# Shaping a nanobody against an Omp19 domain-containing protein

The target was an alkaline proteinase inhibitor/outer membrane lipoprotein Omp19 domain-containing protein from Alphaproteobacteria.

Target sequence: MFADVGAAHAQNYAWRTDVLPSLEGTWVKRGQDCTKDTSLIMIFSAGGYRWRKAPTDWGYARGKYSWQQGATSTAFRLQRFNVESGADFLFTVVGDEMRKFTYASGRLVRFERCPD

Starting nanobody: QVQLVESGGGVVQTGDSLMLSCTVSGHSISNYDVGWFRQTPRKQREFVAAINDEGTSTIYGNSVKGRFTVSRDNAKNMVYLRMNSLKPEDTAVYFCAVDSDGDKPRRPPREYDYWGQGTQVTVSS

Folding the sequences together gives this model.
Amino acid sequence: MFADVGAAHAQNYAWRTDVLPSLEGTWVKRGQDCTKDTSLIMIFSAGGYRWRKAPTDWGYARGKYSWQQGATSTAFRLQRFNVESGADFLFTVVGDEMRKFTYASGRLVRFERCPD
Amino acid sequence: QVQLVESGGGVVQTGDSLMLSCTVSGHSISNYDVGWFRQTPRKQREFVAAINDEGTSTIYGNSVKGRFTVSRDNAKNMVYLRMNSLKPEDTAVYFCAVDSDGDKPRRPPREYDYWGQGTQVTVSS
Repeated sequence: MFADVGAAHAQNYAWRTDVLPSLEGTWVKRGQDCTKDTSLIMIFSAGGYRWRKAPTDWGYARGKYSWQQGATSTAFRLQRFNVESGADFLFTVVGDEMRKFTYASGRLVRFERCPD
Repeated sequence: QVQLVESGGGVVQTGDSLMLSCTVSGHSISNYDVGWFRQTPRKQREFVAAINDEGTSTIYGNSVKGRFTVSRDNAKNMVYLRMNSLKPEDTAVYFCAVDSDGDKPRRPPREYDYWGQGTQVTVSS
């Protein structure tokens, strides 16, 4: 089965505030521990995501998602970017793994779902 | 609180080499992209070098490219700046700064999350 590599640069879906359901929740960088305050955590919700900058300091990235019903991936556009032609990240969920792809650098980082 | 500490500064002669170190207390440096900057009293901070969190990508300022090397050892919680072929023009306070966003190593100084207090490097002619 062919994967749709690189197709998310020009989204033809509406940009929306609601998060892709499979992406919603708390994620830790692969190999790190969800219970440690030194771990890189990302938390996705409507309107954007938070990430742990430091043990007691969190960042917030306001933006919008682009996905359709049944999708396992979503583009994300940061509010601070001029994104008339594309997205900043592609988030892909496969079970309990999430992959963050950064379009500007081609960088891929893997995360694991944290327990509720 | 996150605190960055630079070390290894000093007074050296033109042509000498020096290695600066940067570490972070209370957190792991492995979650950050790291930038090195330098400043003299009358100038804005100048970008020197940057390295991504995994050490797989580096960028250098034009005035130091070919002479300086940035590296990291995440197991030791350290980032290094090796400065070769030093010139009087390299005299400055050197700062490390960290960026938790991780998407671009060439951020302007105001967009880095945490900064060290700096270490002086003085190169005599």

Residues are numbered sequentially along each chain, not by an antibody convention. Every structure and binding effect described here was computed rather than measured.

The site spanned strands and loops of the target and was rich in basic residues. The binder's D33 and D53 formed salt bridges with target R107, and D53 also with K29. From CDR3, S100 and D101 met target W51, D103 lay against F89, and D113 paired with K53. Each trial modified the best design so far, called the parent sequence.

## 1. E111→W

The sequence containing E111→W, in CDR3, was predicted to bind about as tightly as the parent sequence. Neither glutamate nor tryptophan made a lasting contact with the target, so the added aromatic surface apparently went unused. E111 was retained.

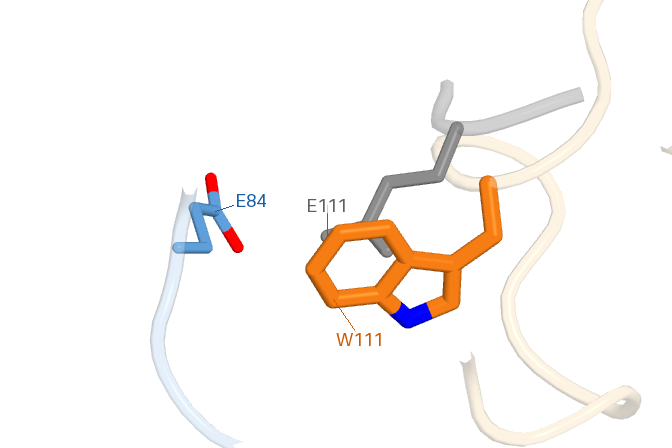
E111→W near target E84, with the old binder laid onto the new pose; in close-ups the old side chain is gray, the new one orange and target residues blue. Here and below, any dashes link polar atoms that lie close in one sampled model; a bond that most other predictions lack is treated as absent in the text.

## 2. R107→P

The affinity of the CDR3 variant R107→P was estimated to be higher than that of the parent sequence. Neither residue held a steady contact, so the gain had no direct explanation at the interface. Proline may have stiffened the loop, or losing a positive charge may have helped near a basic surface. The substitution was carried forward.

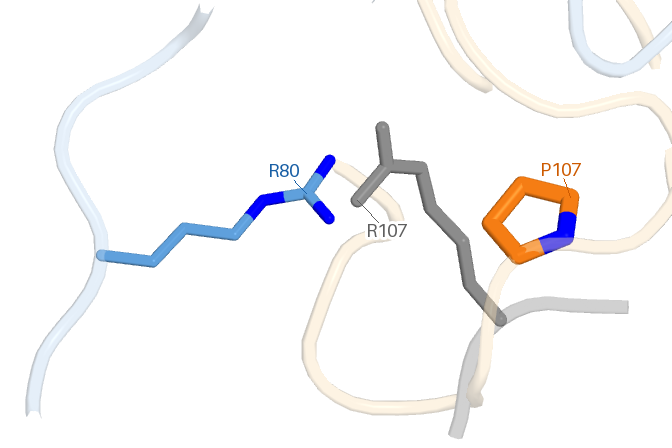
The binder's R107→P, shown with target R80.

## 3. D101→K, G102→L and P108→D

There was reason to expect that D101→K, G102→L and P108→D, all in CDR3, together made binding much stronger. Glycine 102 had only grazed target T102 and R107, whereas leucine packed against L40, R107 and V109 and made a backbone hydrogen bond to R107. Like the aspartate before it, K101 rested on target W51 and hydrogen-bonded through its backbone to K100. Position 108 stayed clear of the target.

Elsewhere, binder V2 gained packing against target A54, while S30 and D103 gained backbone hydrogen bonds to target K29 and S105, respectively. Leucine's new hydrophobic contact was a plausible contributor, but the trial could not divide the credit. All three substitutions entered the parent sequence.

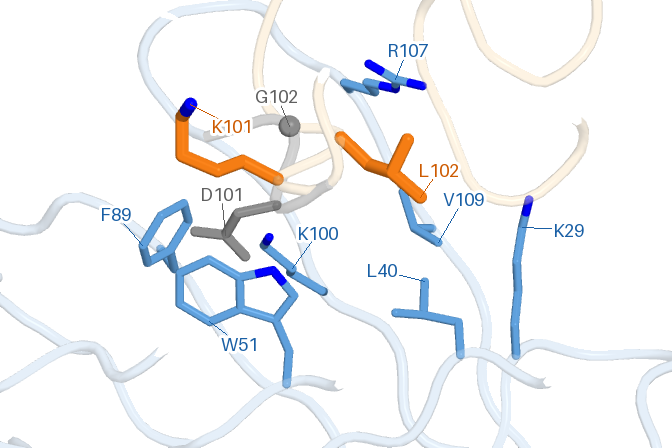
G102→L and D101→K among target K29, L40, W51, F89, K100, R107 and V109.

## 4. N52→R

The predicted effect of N52→R, in CDR2, was strongly unfavorable. The asparagine had sat just within reach of target R107, and with arginine no reliable binding pose emerged. A long cation might have repelled R107 or disturbed its salt bridges with binder D33 and D53. N52 stayed.

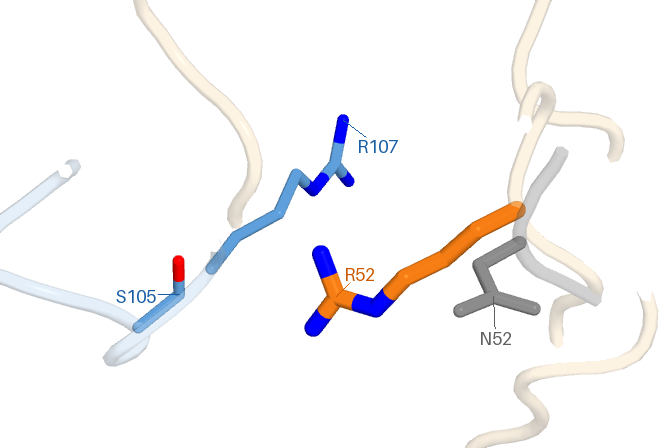
N52→R beside target S105 and R107.

## 5. L102→R

In the modelled complex, the L102→R variant bound far less favorably than the parent sequence. Leucine had nestled against target L40, R107 and V109, but the arginine variant could not be placed with confidence. A charged group was probably ill suited to a greasy patch bordered by another arginine. Leucine was kept.

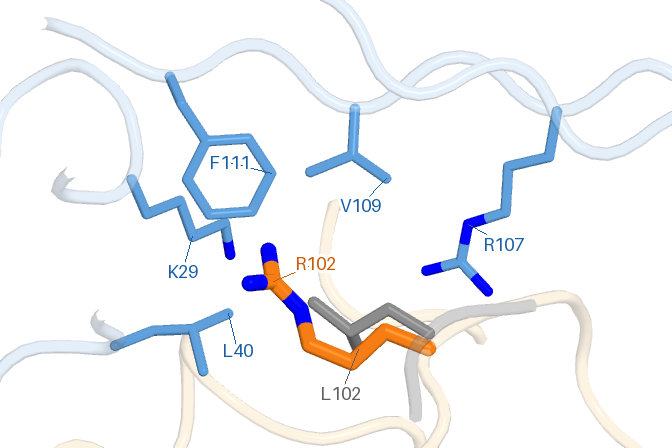
L102→R, laid onto the earlier design's pose, with target K29, L40, R107, V109 and F111.

## 6. K101→N

The sequence containing K101→N was predicted to bind more loosely. Asparagine preserved both the packing on target W51 and the backbone hydrogen bond to K100, and binder Q1 even gained a hydrogen bond to target T56. The contacts therefore did not explain the decline, although lysine's length or charge might suit the tryptophan ring better. K101 remained.

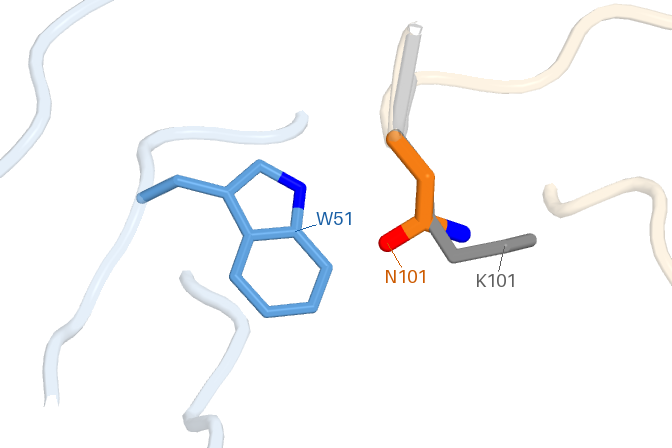
K101→N against target W51.

## 7. S100→G

The affinity of the CDR3 variant S100→G was estimated to be far below that of the parent sequence. Serine had hydrogen-bonded to target W51 and packed against K53, and without it the prediction settled on no trustworthy pose. Glycine removes the hydroxyl and frees the backbone, either of which could have unseated the loop. The substitution was discarded.

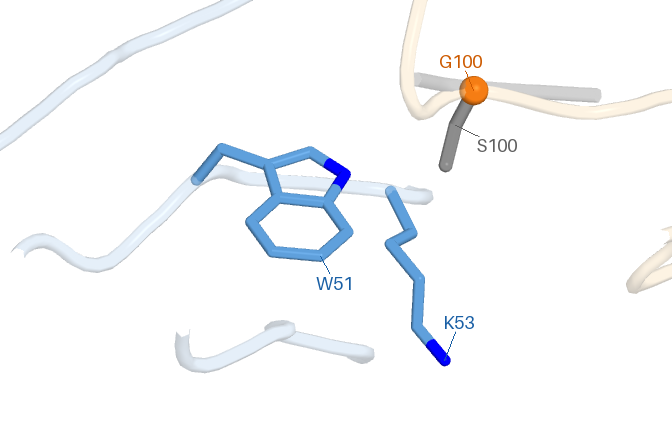
S100→G beside target W51 and K53.

## 8. L102→F

L102→F was expected to weaken binding. The ring still met target L40 and V109 and reached K100 and F111, but lacked leucine's packing and backbone hydrogen bond with R107. Binder E54 gained a salt bridge to target R107, and D103 gained packing on T102. Against that, the binder lost D33's salt bridge to R107, Y32's packing on K53 and K101's backbone bond to K100. The bulkier side chain seemed to fit only by shifting its neighbors, and it was not adopted.

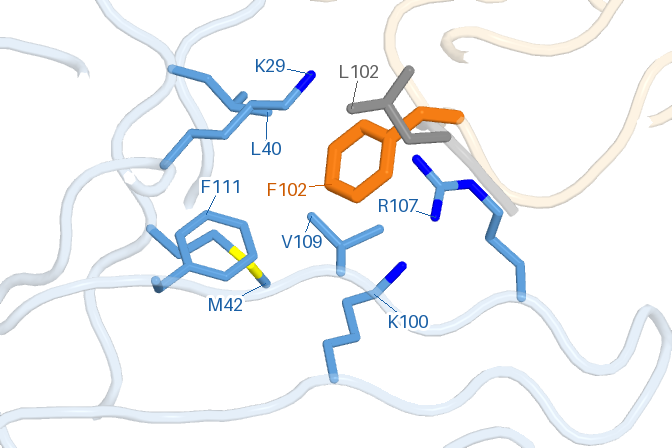
L102→F among target K29, L40, M42, K100, R107, V109 and F111.

## 9. D103→Y

The computed effect of D103→Y, in CDR3, was a large loss of affinity. Tyrosine kept the packing on target F89 and the backbone hydrogen bond to S105, and added a hydrogen bond to D88 and packing on T102 and A104. However, aspartate's salt bridge to target K100 disappeared, and binder L102 lost its packing against target R107 and V109. The ring's new contacts apparently did not repay those losses. D103 was retained.

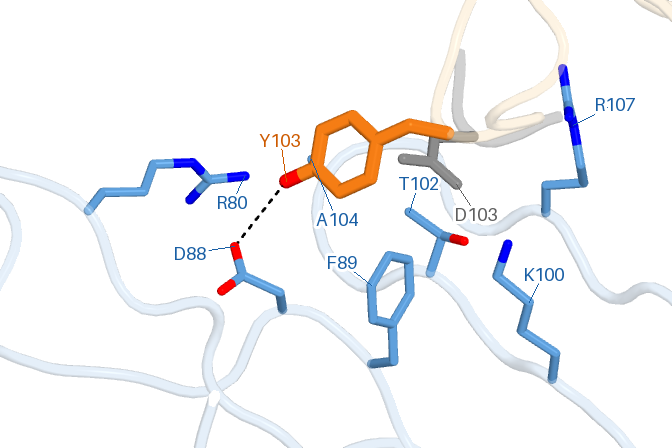
D103→Y with target R80, D88, F89, K100, T102, A104 and R107.

## 10. G26→S, S100→H and L102→R

The variant combining G26→S, S100→H and L102→R was modelled as binding far less favorably than the parent sequence, and it yielded no dependable pose. G26, in CDR1, had only brushed target T38, while S100 had engaged W51 and K53, and L102 the patch around L40 and V109. Since L102→R alone had produced a similar result, the other two substitutions could not be judged. None was kept.

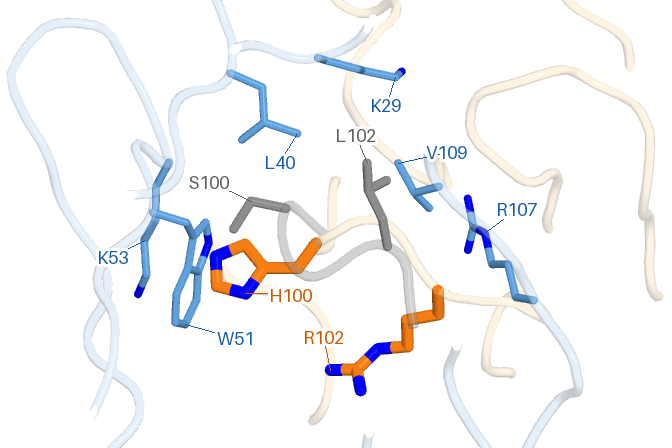
L102→R and S100→H, laid onto the earlier design's pose, with target K29, L40, W51, K53, R107 and V109.

## 11. K101→Q

The sequence containing K101→Q was predicted to hold the target less tightly. Glutamine also preserved the packing on target W51 and the backbone bond to K100, so the contacts again offered no explanation. With both neutral amides falling short, a cation–π interaction between lysine and W51 was one possible reading. Lysine stayed.

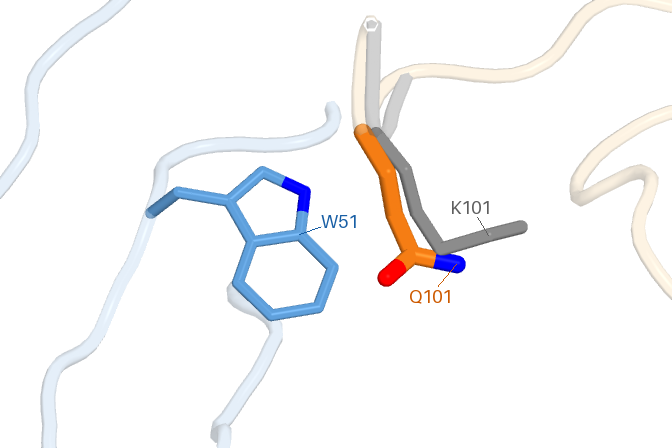
K101→Q against target W51.

## 12. P105→L

The estimated affinity of the CDR3 variant P105→L exceeded that of the parent sequence. Proline had skimmed target R107, and leucine made no persistent contact. Nearby, binder L102 gained packing on target K29, and D103 on T102. Lost were L102's backbone bond to R107, D103's salt bridge to K100 and H27's packing on A54. Removing proline may have let the loop settle differently, and those polar bonds appeared dispensable in this setting. This variant became the parent sequence.

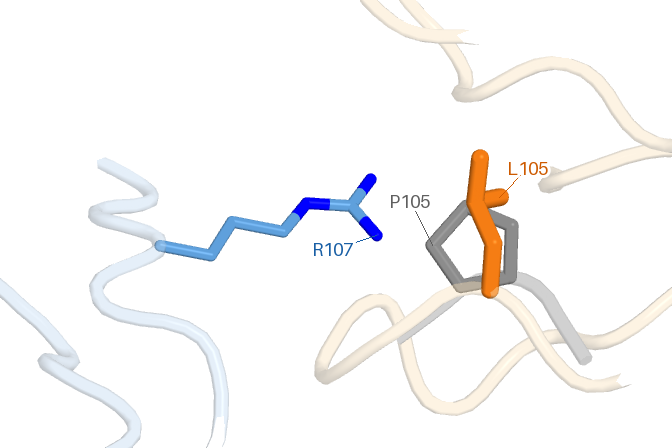
P105→L near target R107.

## 13. L102→W

There was reason to expect much weaker binding with L102→W. Tryptophan touched target L40 and F111 but gave up leucine's contacts with K29, R107 and V109. Binder S100 gained a backbone hydrogen bond to target W51, while S30 lost its bond to K29. Together with the phenylalanine result, this suggested that the patch accommodated a branched aliphatic side chain better than a ring. L102 remained.

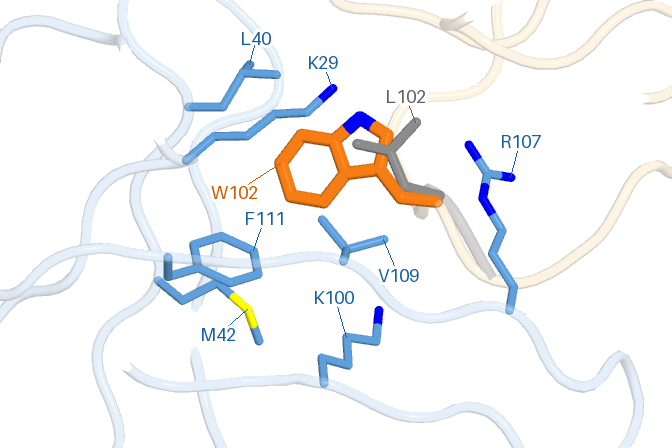
L102→W among target K29, L40, M42, K100, R107, V109 and F111.

## 14. K104→T

The predicted effect of K104→T, in CDR3, was essentially neutral. Lysine had made only glancing contact with target A104, S105 and R107, and threonine packed against S105. This peripheral contact seemed to add little, and the parent sequence was unchanged.

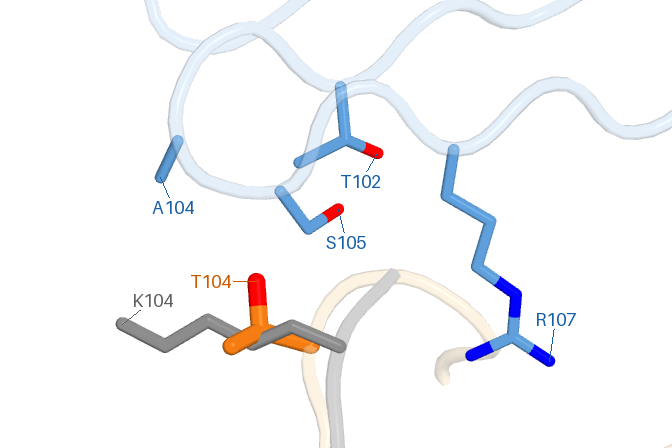
K104→T beside target T102, A104, S105 and R107.

## 15. D113→Y

In the modelled complex, the CDR3 variant D113→Y bound less favorably than the parent sequence. Tyrosine packed on target W51 and K53 but could not replace aspartate's salt bridge to K53. Binder Y32 and S100 also lost their packing against that lysine, suggesting that the carboxylate had helped hold it in place. D113 was kept.

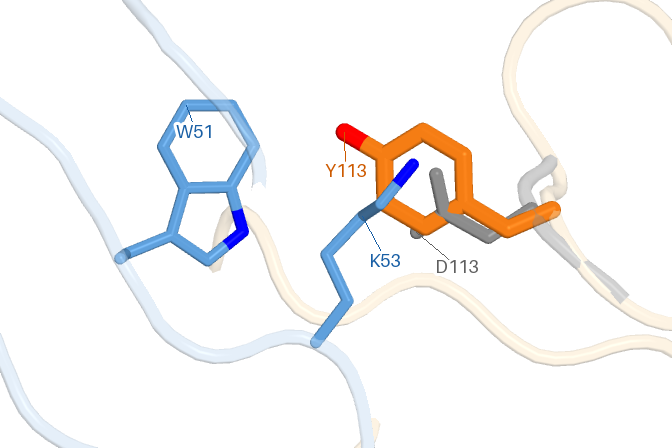
D113→Y against target W51 and K53.

## The resulting design

The best design came from trial 12 and carried D101→K, G102→L, P105→L, R107→P and P108→D. It was predicted to bind far more strongly than the starting nanobody, with a confidently modelled interface.

Final sequence: QVQLVESGGGVVQTGDSLMLSCTVSGHSISNYDVGWFRQTPRKQREFVAAINDEGTSTIYGNSVKGRFTVSRDNAKNMVYLRMNSLKPEDTAVYFCAVDSKLDKLRPDPREYDYWGQGTQVTVSS

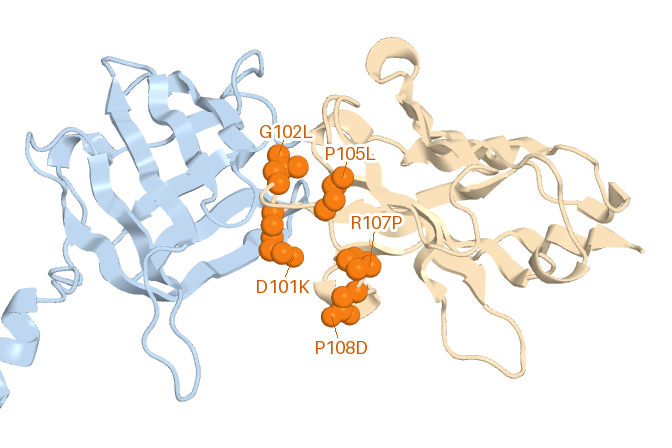
The whole final complex, with the target pale blue, the binder pale orange and side chains that differ from the start as orange spheres.

## What this target wants from a binder

The predictions favored a closely fitted CDR3 stretch from binder positions 100 to 103. They preferred serine to glycine at 100, bonding to target W51, and lysine to either amide at 101, lying against the same ring. Position 102 did best with leucine, packed against target K29, L40, R107 and V109. At 103, beside target F89, aspartate was preferred to tyrosine.

Around this core, binder carboxylates met the target's basic residues: D113 paired with K53, D33 with R107, and D53 with K29 and R107. Binder H27, N31, Y32 and Y114 added packing and hydrogen bonds, although of these supporting positions only 113 was varied. Away from direct contact, the predictions favored leucine at binder position 105 and proline at 107, and were indifferent to the substitutions tried at 104 and 111.

They argued against arginine at binder positions 52 and 102, both close to target R107, and against aromatic replacements at 102, 103 and 113, where new contacts came at the expense of existing ones.